Researcher: How does a helical binder hold a surface that mixes small alanines and glycines with aromatic rings and positive charges? That is the problem at this site on a SnoaL-like domain-containing protein from Myxococcia.

The target sequence is: MRMLAVQARLRSSNVRNLRKHMGMIDHYLAYAAAFEEAYASDDWARLEPFFTEDAVYDFIAPAPFGGTYEGRAAVLAQFKASVNGFDRRFDARTVEALEGPIEKDGAVWMRWAAIYTLAGAPDCRMEGEERAVFAGDRIRRLEDCMTDAEASHVGAYFAQYGTKLKPAK

The starting minibinder, 79 residues long, is: DDDDDDDRRRRRRRYQKALIEYIELIFELIQLYAELELTPKGSPEQKELKKKIEKQLKKLNKAERKFIEAYEAMKQDQR

Predicted structure:
Amino acid sequence: MRMLAVQARLRSSNVRNLRKHMGMIDHYLAYAAAFEEAYASDDWARLEPFFTEDAVYDFIAPAPFGGTYEGRAAVLAQFKASVNGFDRRFDARTVEALEGPIEKDGAVWMRWAAIYTLAGAPDCRMEGEERAVFAGDRIRRLEDCMTDAEASHVGAYFAQYGTKLKPAK
Amino acid sequence: DDDDDDDRRRRRRRYQKALIEYIELIFELIQLYAELELTPKGSPEQKELKKKIEKQLKKLNKAERKFIEAYEAMKQDQR
Repeated sequence: MRMLAVQARLRSSNVRNLRKHMGMIDHYLAYAAAFEEAYASDDWARLEPFFTEDAVYDFIAPAPFGGTYEGRAAVLAQFKASVNGFDRRFDARTVEALEGPIEKDGAVWMRWAAIYTLAGAPDCRMEGEERAVFAGDRIRRLEDCMTDAEASHVGAYFAQYGTKLKPAK
Repeated sequence: DDDDDDDRRRRRRRYQKALIEYIELIFELIQLYAELELTPKGSPEQKELKKKIEKQLKKLNKAERKFIEAYEAMKQDQR
């Protein structure tokens, strides 16, 4: 819906000039919308145009979370595996921007929340930060950061409600 | 008494260990599926990886049952 409203404003006779004004934030928002489409369809190849061939995804988090994934194919493989192995074990997921996105230190930065629902359990809320470094209109480096406190929160949730999760896959 | 306190501490340690093992196996399975995505379809490597994933799923299901057992045992210590 956000993309539709922006597209409606961009249909003016000055589309050529407007493209010159599209910045990193606009590219990031297009990526975020495409991510949700990939999530819904499990078609992760649709994200290929948003990443450089040598893109890196870095999930900065305490063990057992975290990892660094190098190359566009590895990044997309990790997105698919993480979503299907973690997110889909819940009944539903929503994502919310808590702060940003803004341009910060030559990158796009935001603070996010993921809210997972599960029948017979309270919501599991995870918060973190994301930073996207662009090369042209494509992401060259994507970083997600989760604190020790957030990792402990997820661990505590699993301690009480982990047996209610849907089966793996 | 001292024997009862030792039993409670043992059950709590068993529970903590079971939880950690369960969470670790979830993330290990995720990494195997990520590796599977990058493995050529129909290759001998894919076949071996699918076997590893089957074993990992069995480990995960067992760890889940152990976690449930340890949780229930620790829960019964509450008076």

Modeller: All structures and binding shifts here are computed, and none is confirmed by measurement. Each step changes a binder residue in the baseline, the best design so far.

Researcher: Gln31, in the binder's first helix, only grazes target Tyr69 and Gln78. What's the binding verdict on p.Gln31Met?

Modeller: Unfavorable: much weaker predicted binding. No reliable bound arrangement emerges, so contacts cannot explain it, but the position may prefer a polar side chain.

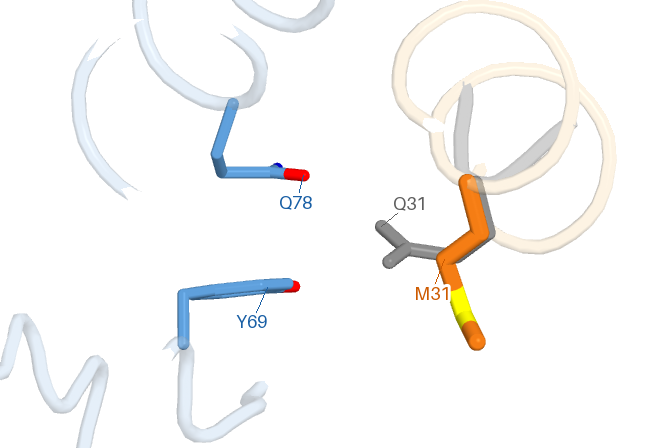
The change p.Gln31Met, with the old side chain gray, the new one orange, and target Tyr69 and Gln78 blue. These views use one predicted model apiece and draw its polar contacts as dashes; only those that persist from model to model count as bonds in the text.

Researcher: Consider p.Ile26Phe, where the first-helix isoleucine rests against target Arg89 and Phe158. Does it raise, lower or preserve binding?

Modeller: It lowers predicted binding. The ring keeps target Phe158 but trades Arg89 for Phe86, while binder Ile23 loses target Phe158. A rigid, bulky ring may disturb the neighboring packing.

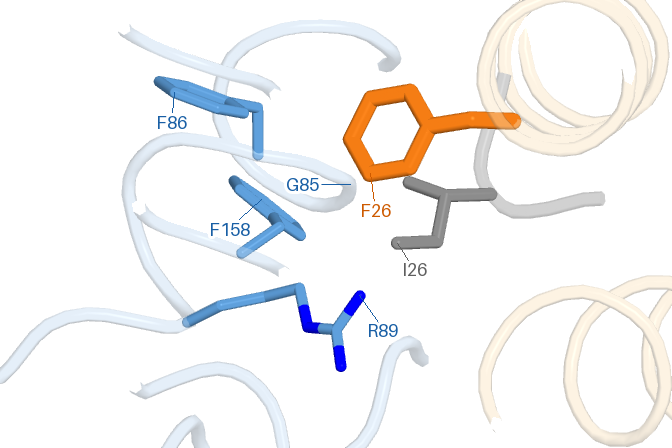
The change p.Ile26Phe beside target Phe86, Arg89 and Phe158.

Researcher: A turn along, binder Ile30 lies against target Ala81, Ser82 and Gly85. Does the p.Ile30Phe variant lose affinity?

Modeller: Yes, much of the predicted affinity is lost, and the binder has no dependable placement. Those small residues probably bring the target backbone close, demanding a particular side-chain shape.

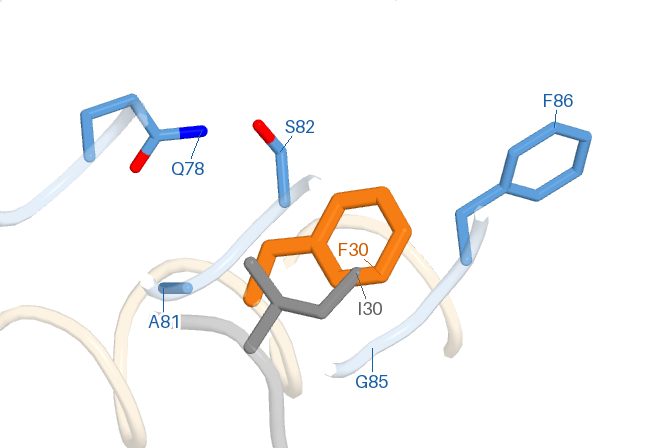
The change p.Ile30Phe beside target Ala81, Ser82 and Gly85.

Researcher: Binder Ala34, another turn along, brushes target Ala77, Gln78 and Ala81. If p.Ala34Met were made, would the binder lose grip?

Modeller: Yes, its modelled grip would loosen greatly, leaving the complex uncertain. There may be room for little more than a methyl group between the helices.

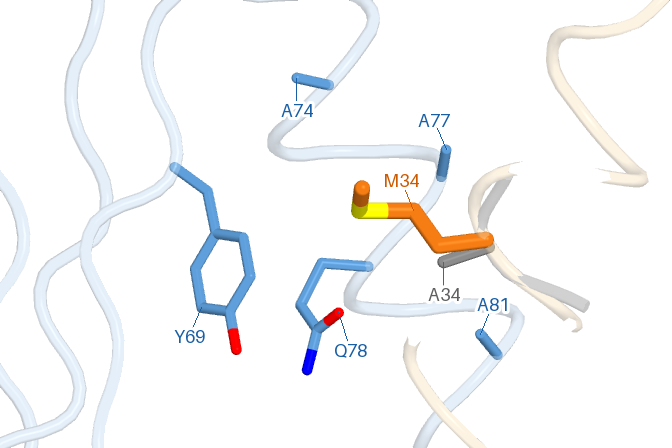
The change p.Ala34Met beside target Ala77, Gln78 and Ala81.

Researcher: Ile23, in the binder's first helix, nestles against target Pro64 and Phe158. Compared with the baseline, does p.Ile23Ser improve binding?

Modeller: No, predicted binding declines sharply. Serine touches target Pro64 and Phe65 but not Phe158. Binder Leu19 also loses its packing, and binder Tyr15 its hydrogen bond. A small polar group probably cannot fill this hydrophobic patch.

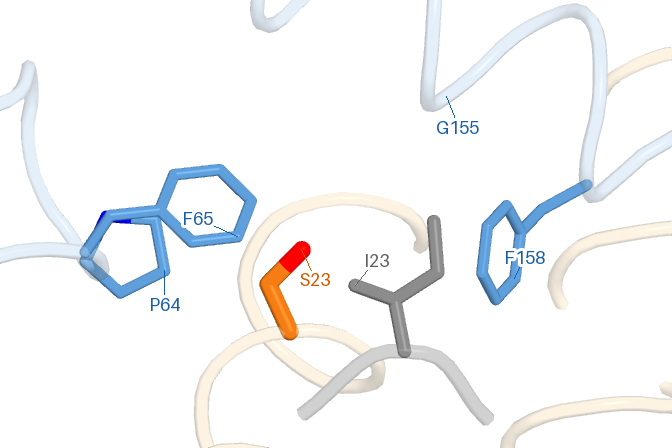
The change p.Ile23Ser beside target Pro64, Phe65 and Phe158.

Researcher: Back to binder Gln31 and its light touch on target Tyr69 and Gln78. What's the verdict on p.Gln31Val?

Modeller: Unfavorable: far weaker computed binding, with no trustworthy contacts to inspect. Valine and methionine differ in shape, so lost polarity is a plausible common cause.

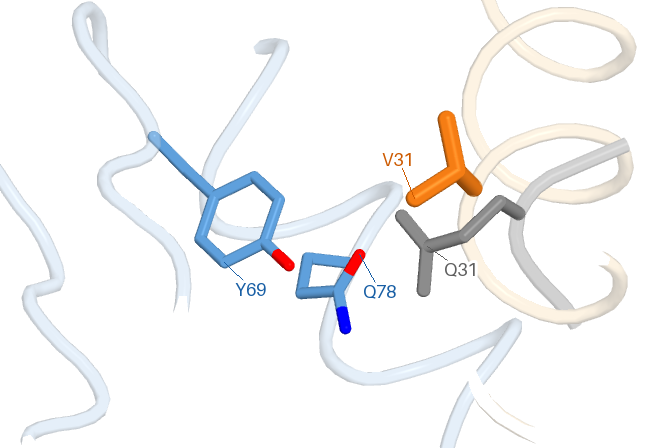
The change p.Gln31Val beside target Tyr69 and Gln78.

Researcher: Consider p.Ile26Met, again replacing the isoleucine against target Arg89 and Phe158. Does binding rise, fall or hold?

Modeller: It is predicted to rise, and this becomes the baseline. Methionine keeps both partners, and binder Glu24 now meets target Pro64. A flexible, unbranched chain may settle here more easily than isoleucine or phenylalanine.

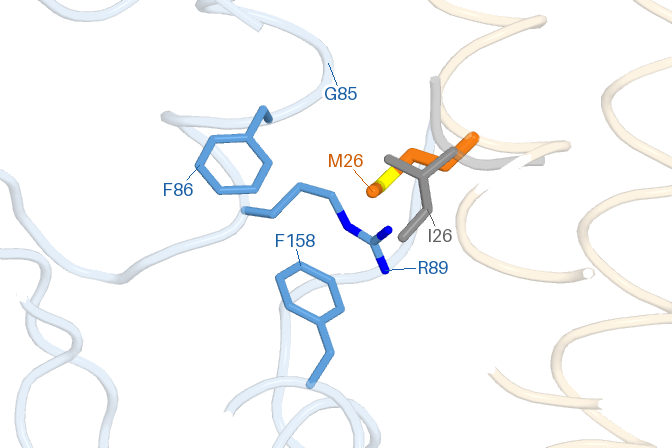
The change p.Ile26Met beside target Phe86, Arg89 and Phe158.

Researcher: Earlier in that helix, binder Tyr15 leans on target Ala159 and hydrogen-bonds to its backbone. Does p.Tyr15His cost affinity?

Modeller: No, it gains predicted affinity and is carried forward. Histidine keeps both interactions. Elsewhere, binder Ile23, Phe27 and Gln31 engage target Pro64, Phe86 and Gln78 respectively, while binder Met26 loses target Phe158. The smaller ring may let the helix seat better.

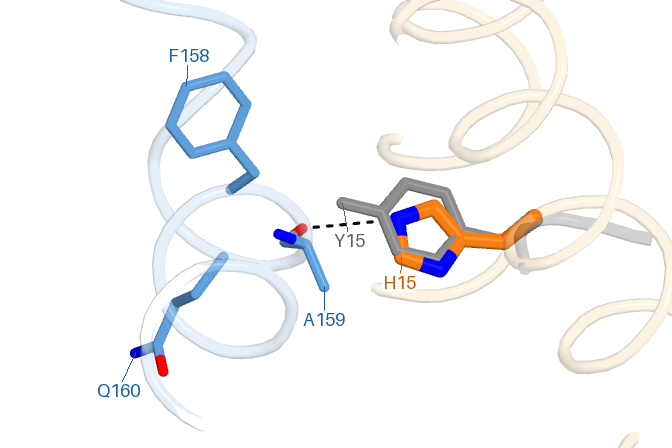
The change p.Tyr15His beside target Phe158, Ala159 and Gln160.

Researcher: Binder Ala34 still only skims target Ala77, Gln78 and Ala81. Would p.Ala34Leu loosen the grip?

Modeller: Yes, the expected grip is much looser, and no clear binding mode appears. Leucine suits helices well, so crowding is the likelier cause.

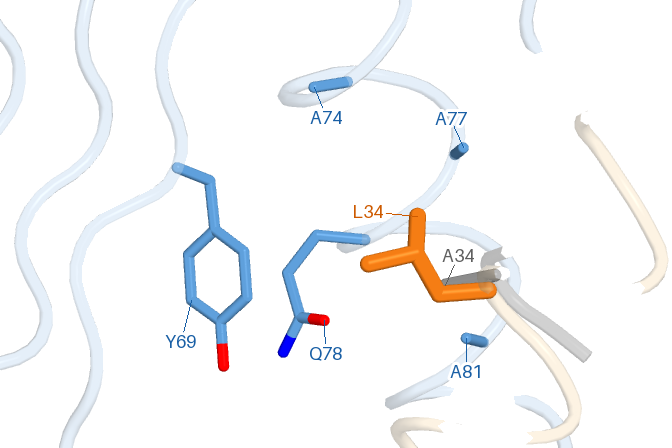
The change p.Ala34Leu beside target Ala77, Gln78 and Ala81.

Researcher: At that same alanine, facing the same target residues, does p.Ala34Asn improve on the baseline?

Modeller: No, computed binding declines steeply, again without a reliable complex. Polar and nonpolar replacements both suffer, which suggests a size limit.

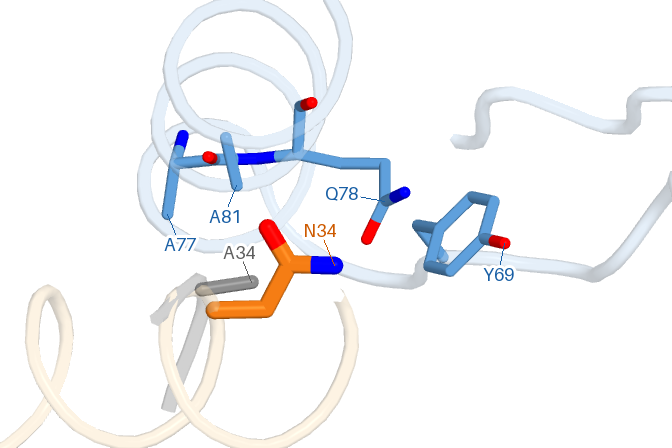
The p.Ala34Asn variant laid onto the earlier design's pose, beside target Ala77, Gln78 and Ala81.

Researcher: Binder Ile30 now sits against target Ala81 and Gly85. What's the verdict on p.Ile30Leu?

Modeller: Unfavorable: much weaker predicted binding, with the binder's placement unresolved. Leucine matches isoleucine in size but branches farther from the backbone, so shape seems to matter beyond hydrophobicity.

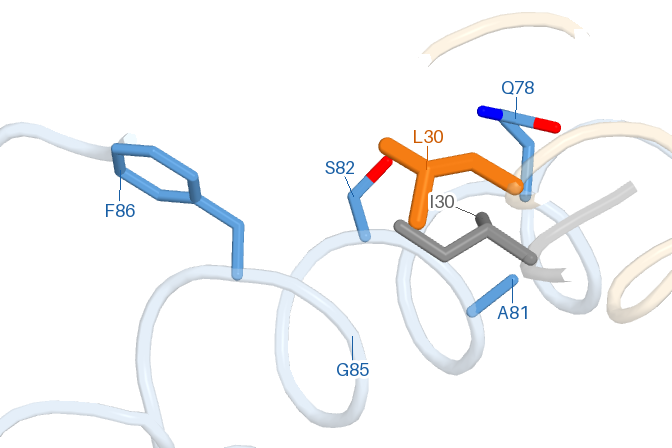
The change p.Ile30Leu beside target Ala81, Ser82 and Gly85.

Researcher: Consider p.Glu37Pro, late in the first helix. The glutamate touches target Ala77 and forms a salt bridge with target Lys80. Is binding raised, lowered or preserved?

Modeller: Roughly preserved in the prediction, so the baseline keeps glutamate. Proline contacts only target Ala77, which binder Leu38 loses. The salt bridge may add little, and proline may be tolerable this late in the helix.

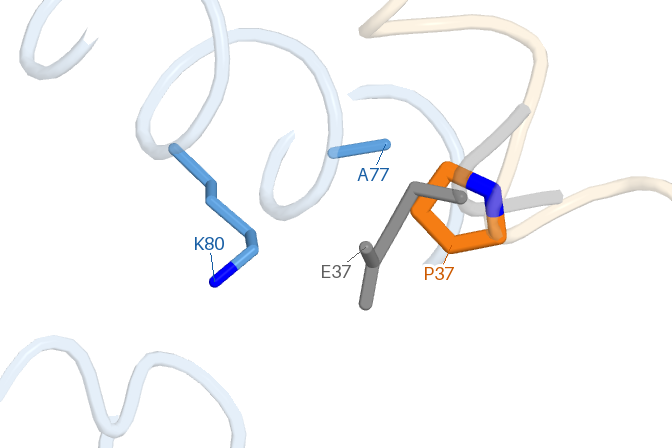
The change p.Glu37Pro beside target Ala77 and Lys80.

Researcher: Binder His15 holds target Ala159 through packing and a backbone hydrogen bond. Does the p.His15Leu variant lose affinity?

Modeller: Yes, predicted affinity is lost, despite new contacts from the binder's second helix. Leucine scarcely reaches target Ala159, and its side chain cannot hydrogen-bond, which probably explains the drop.

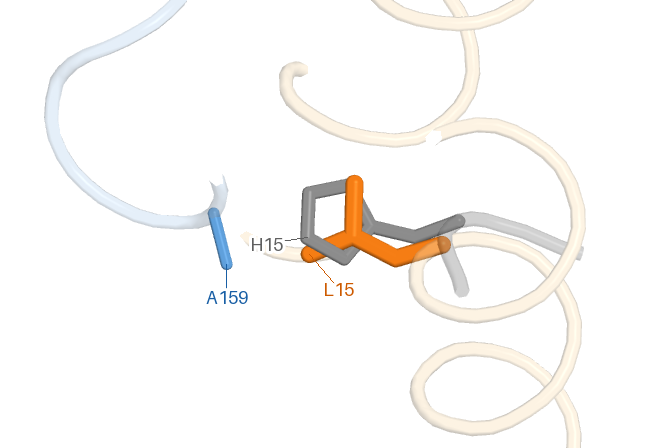
The change p.His15Leu beside target Ala159.

Researcher: Tyr22, in the binder's first helix, hydrogen-bonds to target Arg89. With p.Tyr22Phe, would the binder lose grip?

Modeller: No, its modelled grip would tighten, and the change joins the baseline. The ring lies against target Arg89 and Leu165, and binder Glu64 gains a salt bridge to that arginine. Removing the hydroxyl may favor nonpolar packing while leaving the arginine to a charged partner.

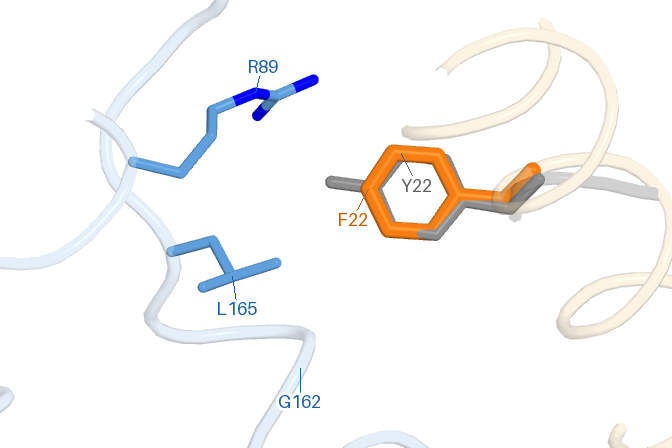
The change p.Tyr22Phe beside target Arg89, Gly162 and Leu165.

Researcher: That bridge to target Arg89 comes from the binder's second helix. Does p.Glu64Asp improve binding over the baseline?

Modeller: No, predicted binding declines greatly. Aspartate finds no lasting target contact, and packing shifts along the first helix. It has the same charge but is one methylene shorter, probably too short to reach.

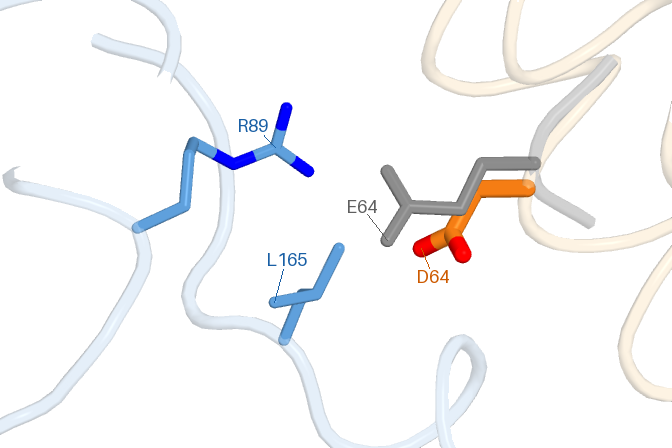
The change p.Glu64Asp beside target Arg89 and Leu165.

Researcher: Asp6, near the binder's amino terminus, has no persistent contact with the target. What's the verdict on p.Asp6Ala?

Modeller: Indifferent: no real change in computed binding, and the baseline stands. Alanine finds no partner either, presumably because it lies outside the interface.

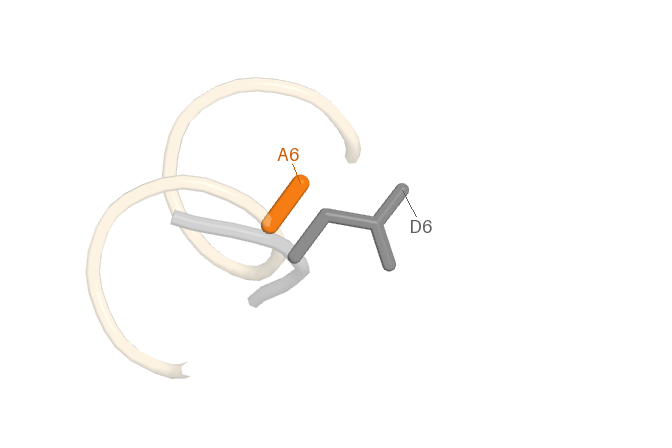
The change p.Asp6Ala, with no target residue near enough to draw.

Researcher: Consider p.Gln31Lys, now that the glutamine hydrogen-bonds to target Gln78. Does it raise, lower or preserve binding?

Modeller: It about preserves predicted binding, and glutamine stays. Lysine makes no stable target contact, so the hydrogen bond looks dispensable. A long, polar-tipped chain may suffice, although the methionine and valine comparisons involve an earlier baseline.

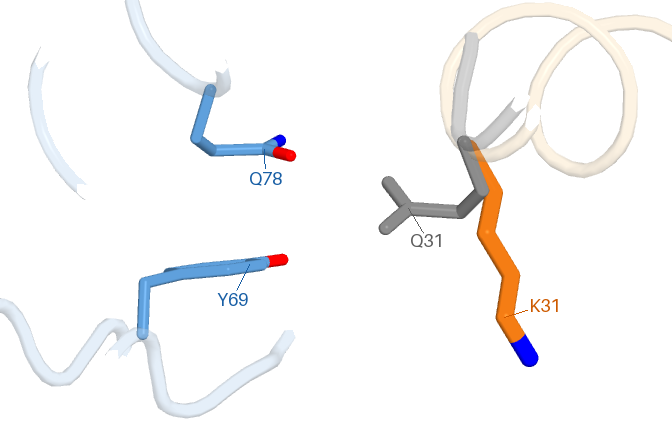
The change p.Gln31Lys beside target Tyr69 and Gln78.

Researcher: Binder Phe22 rests on target Arg89 and Leu165. Does the p.Phe22Leu variant lose affinity?

Modeller: Yes, the predicted loss is large. Leucine holds neither partner, and binder Ile23, Phe27 and Gln31 lose contacts as others form. The position seems to need an aromatic ring's reach and flat face.

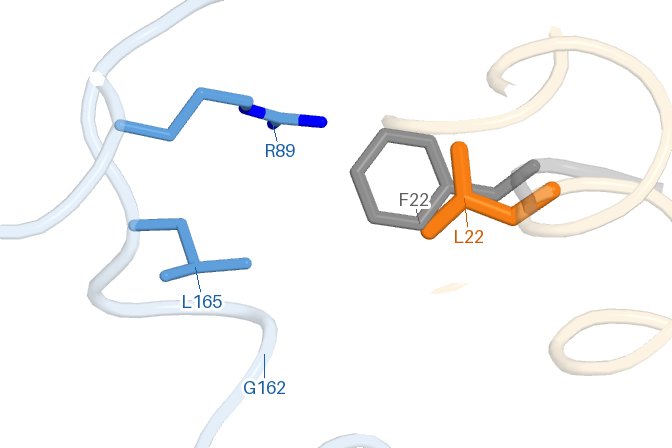
The change p.Phe22Leu beside target Arg89, Gly162 and Leu165.

Researcher: Which design is best overall?

Modeller: The one combining p.Tyr15His, p.Tyr22Phe and p.Ile26Met, which is predicted to bind far better than the start, with a confidently modelled interface.

Its sequence is: DDDDDDDRRRRRRRHQKALIEFIELMFELIQLYAELELTPKGSPEQKELKKKIEKQLKKLNKAERKFIEAYEAMKQDQR

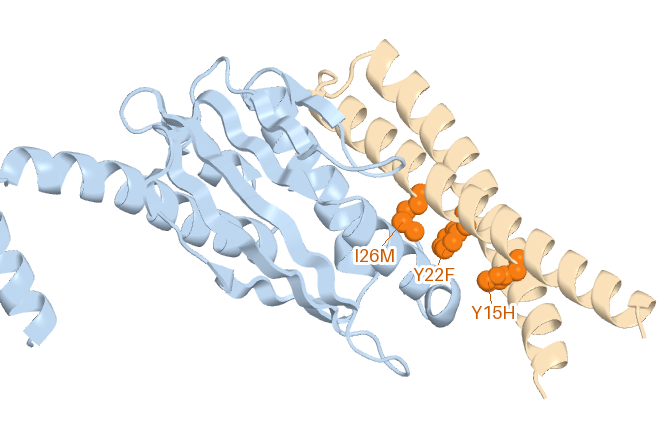
The whole final complex, with the target pale blue, the binder pale orange, and side chains that differ from the start as orange spheres.

Researcher: What does this target want from a binder?

Modeller: The predictions favor a closely fitted, largely hydrophobic stripe along the first helix. Binder Leu19, Ile23 and Phe27 cover the target patch formed by Pro64, Phe65, Phe86 and Phe158. Where the binder crosses the target helix around Ala81, they favor isoleucine at 30 and alanine at 34.

They also favor a compact hydrogen-bonding ring at binder position 15, flexible methionine at 26 and a polar chain at 31. Target Arg89 is best served by binder Phe22 for packing and Glu64 for charge pairing. Binder Asp6 and the salt bridge from Glu37 appear to matter little.

On the binder, the predictions argue against enlarging 34, reshaping 30, shortening the acid at 64, and placing serine at 23, phenylalanine at 26, leucine at 15 or 22, or a nonpolar side chain at 31.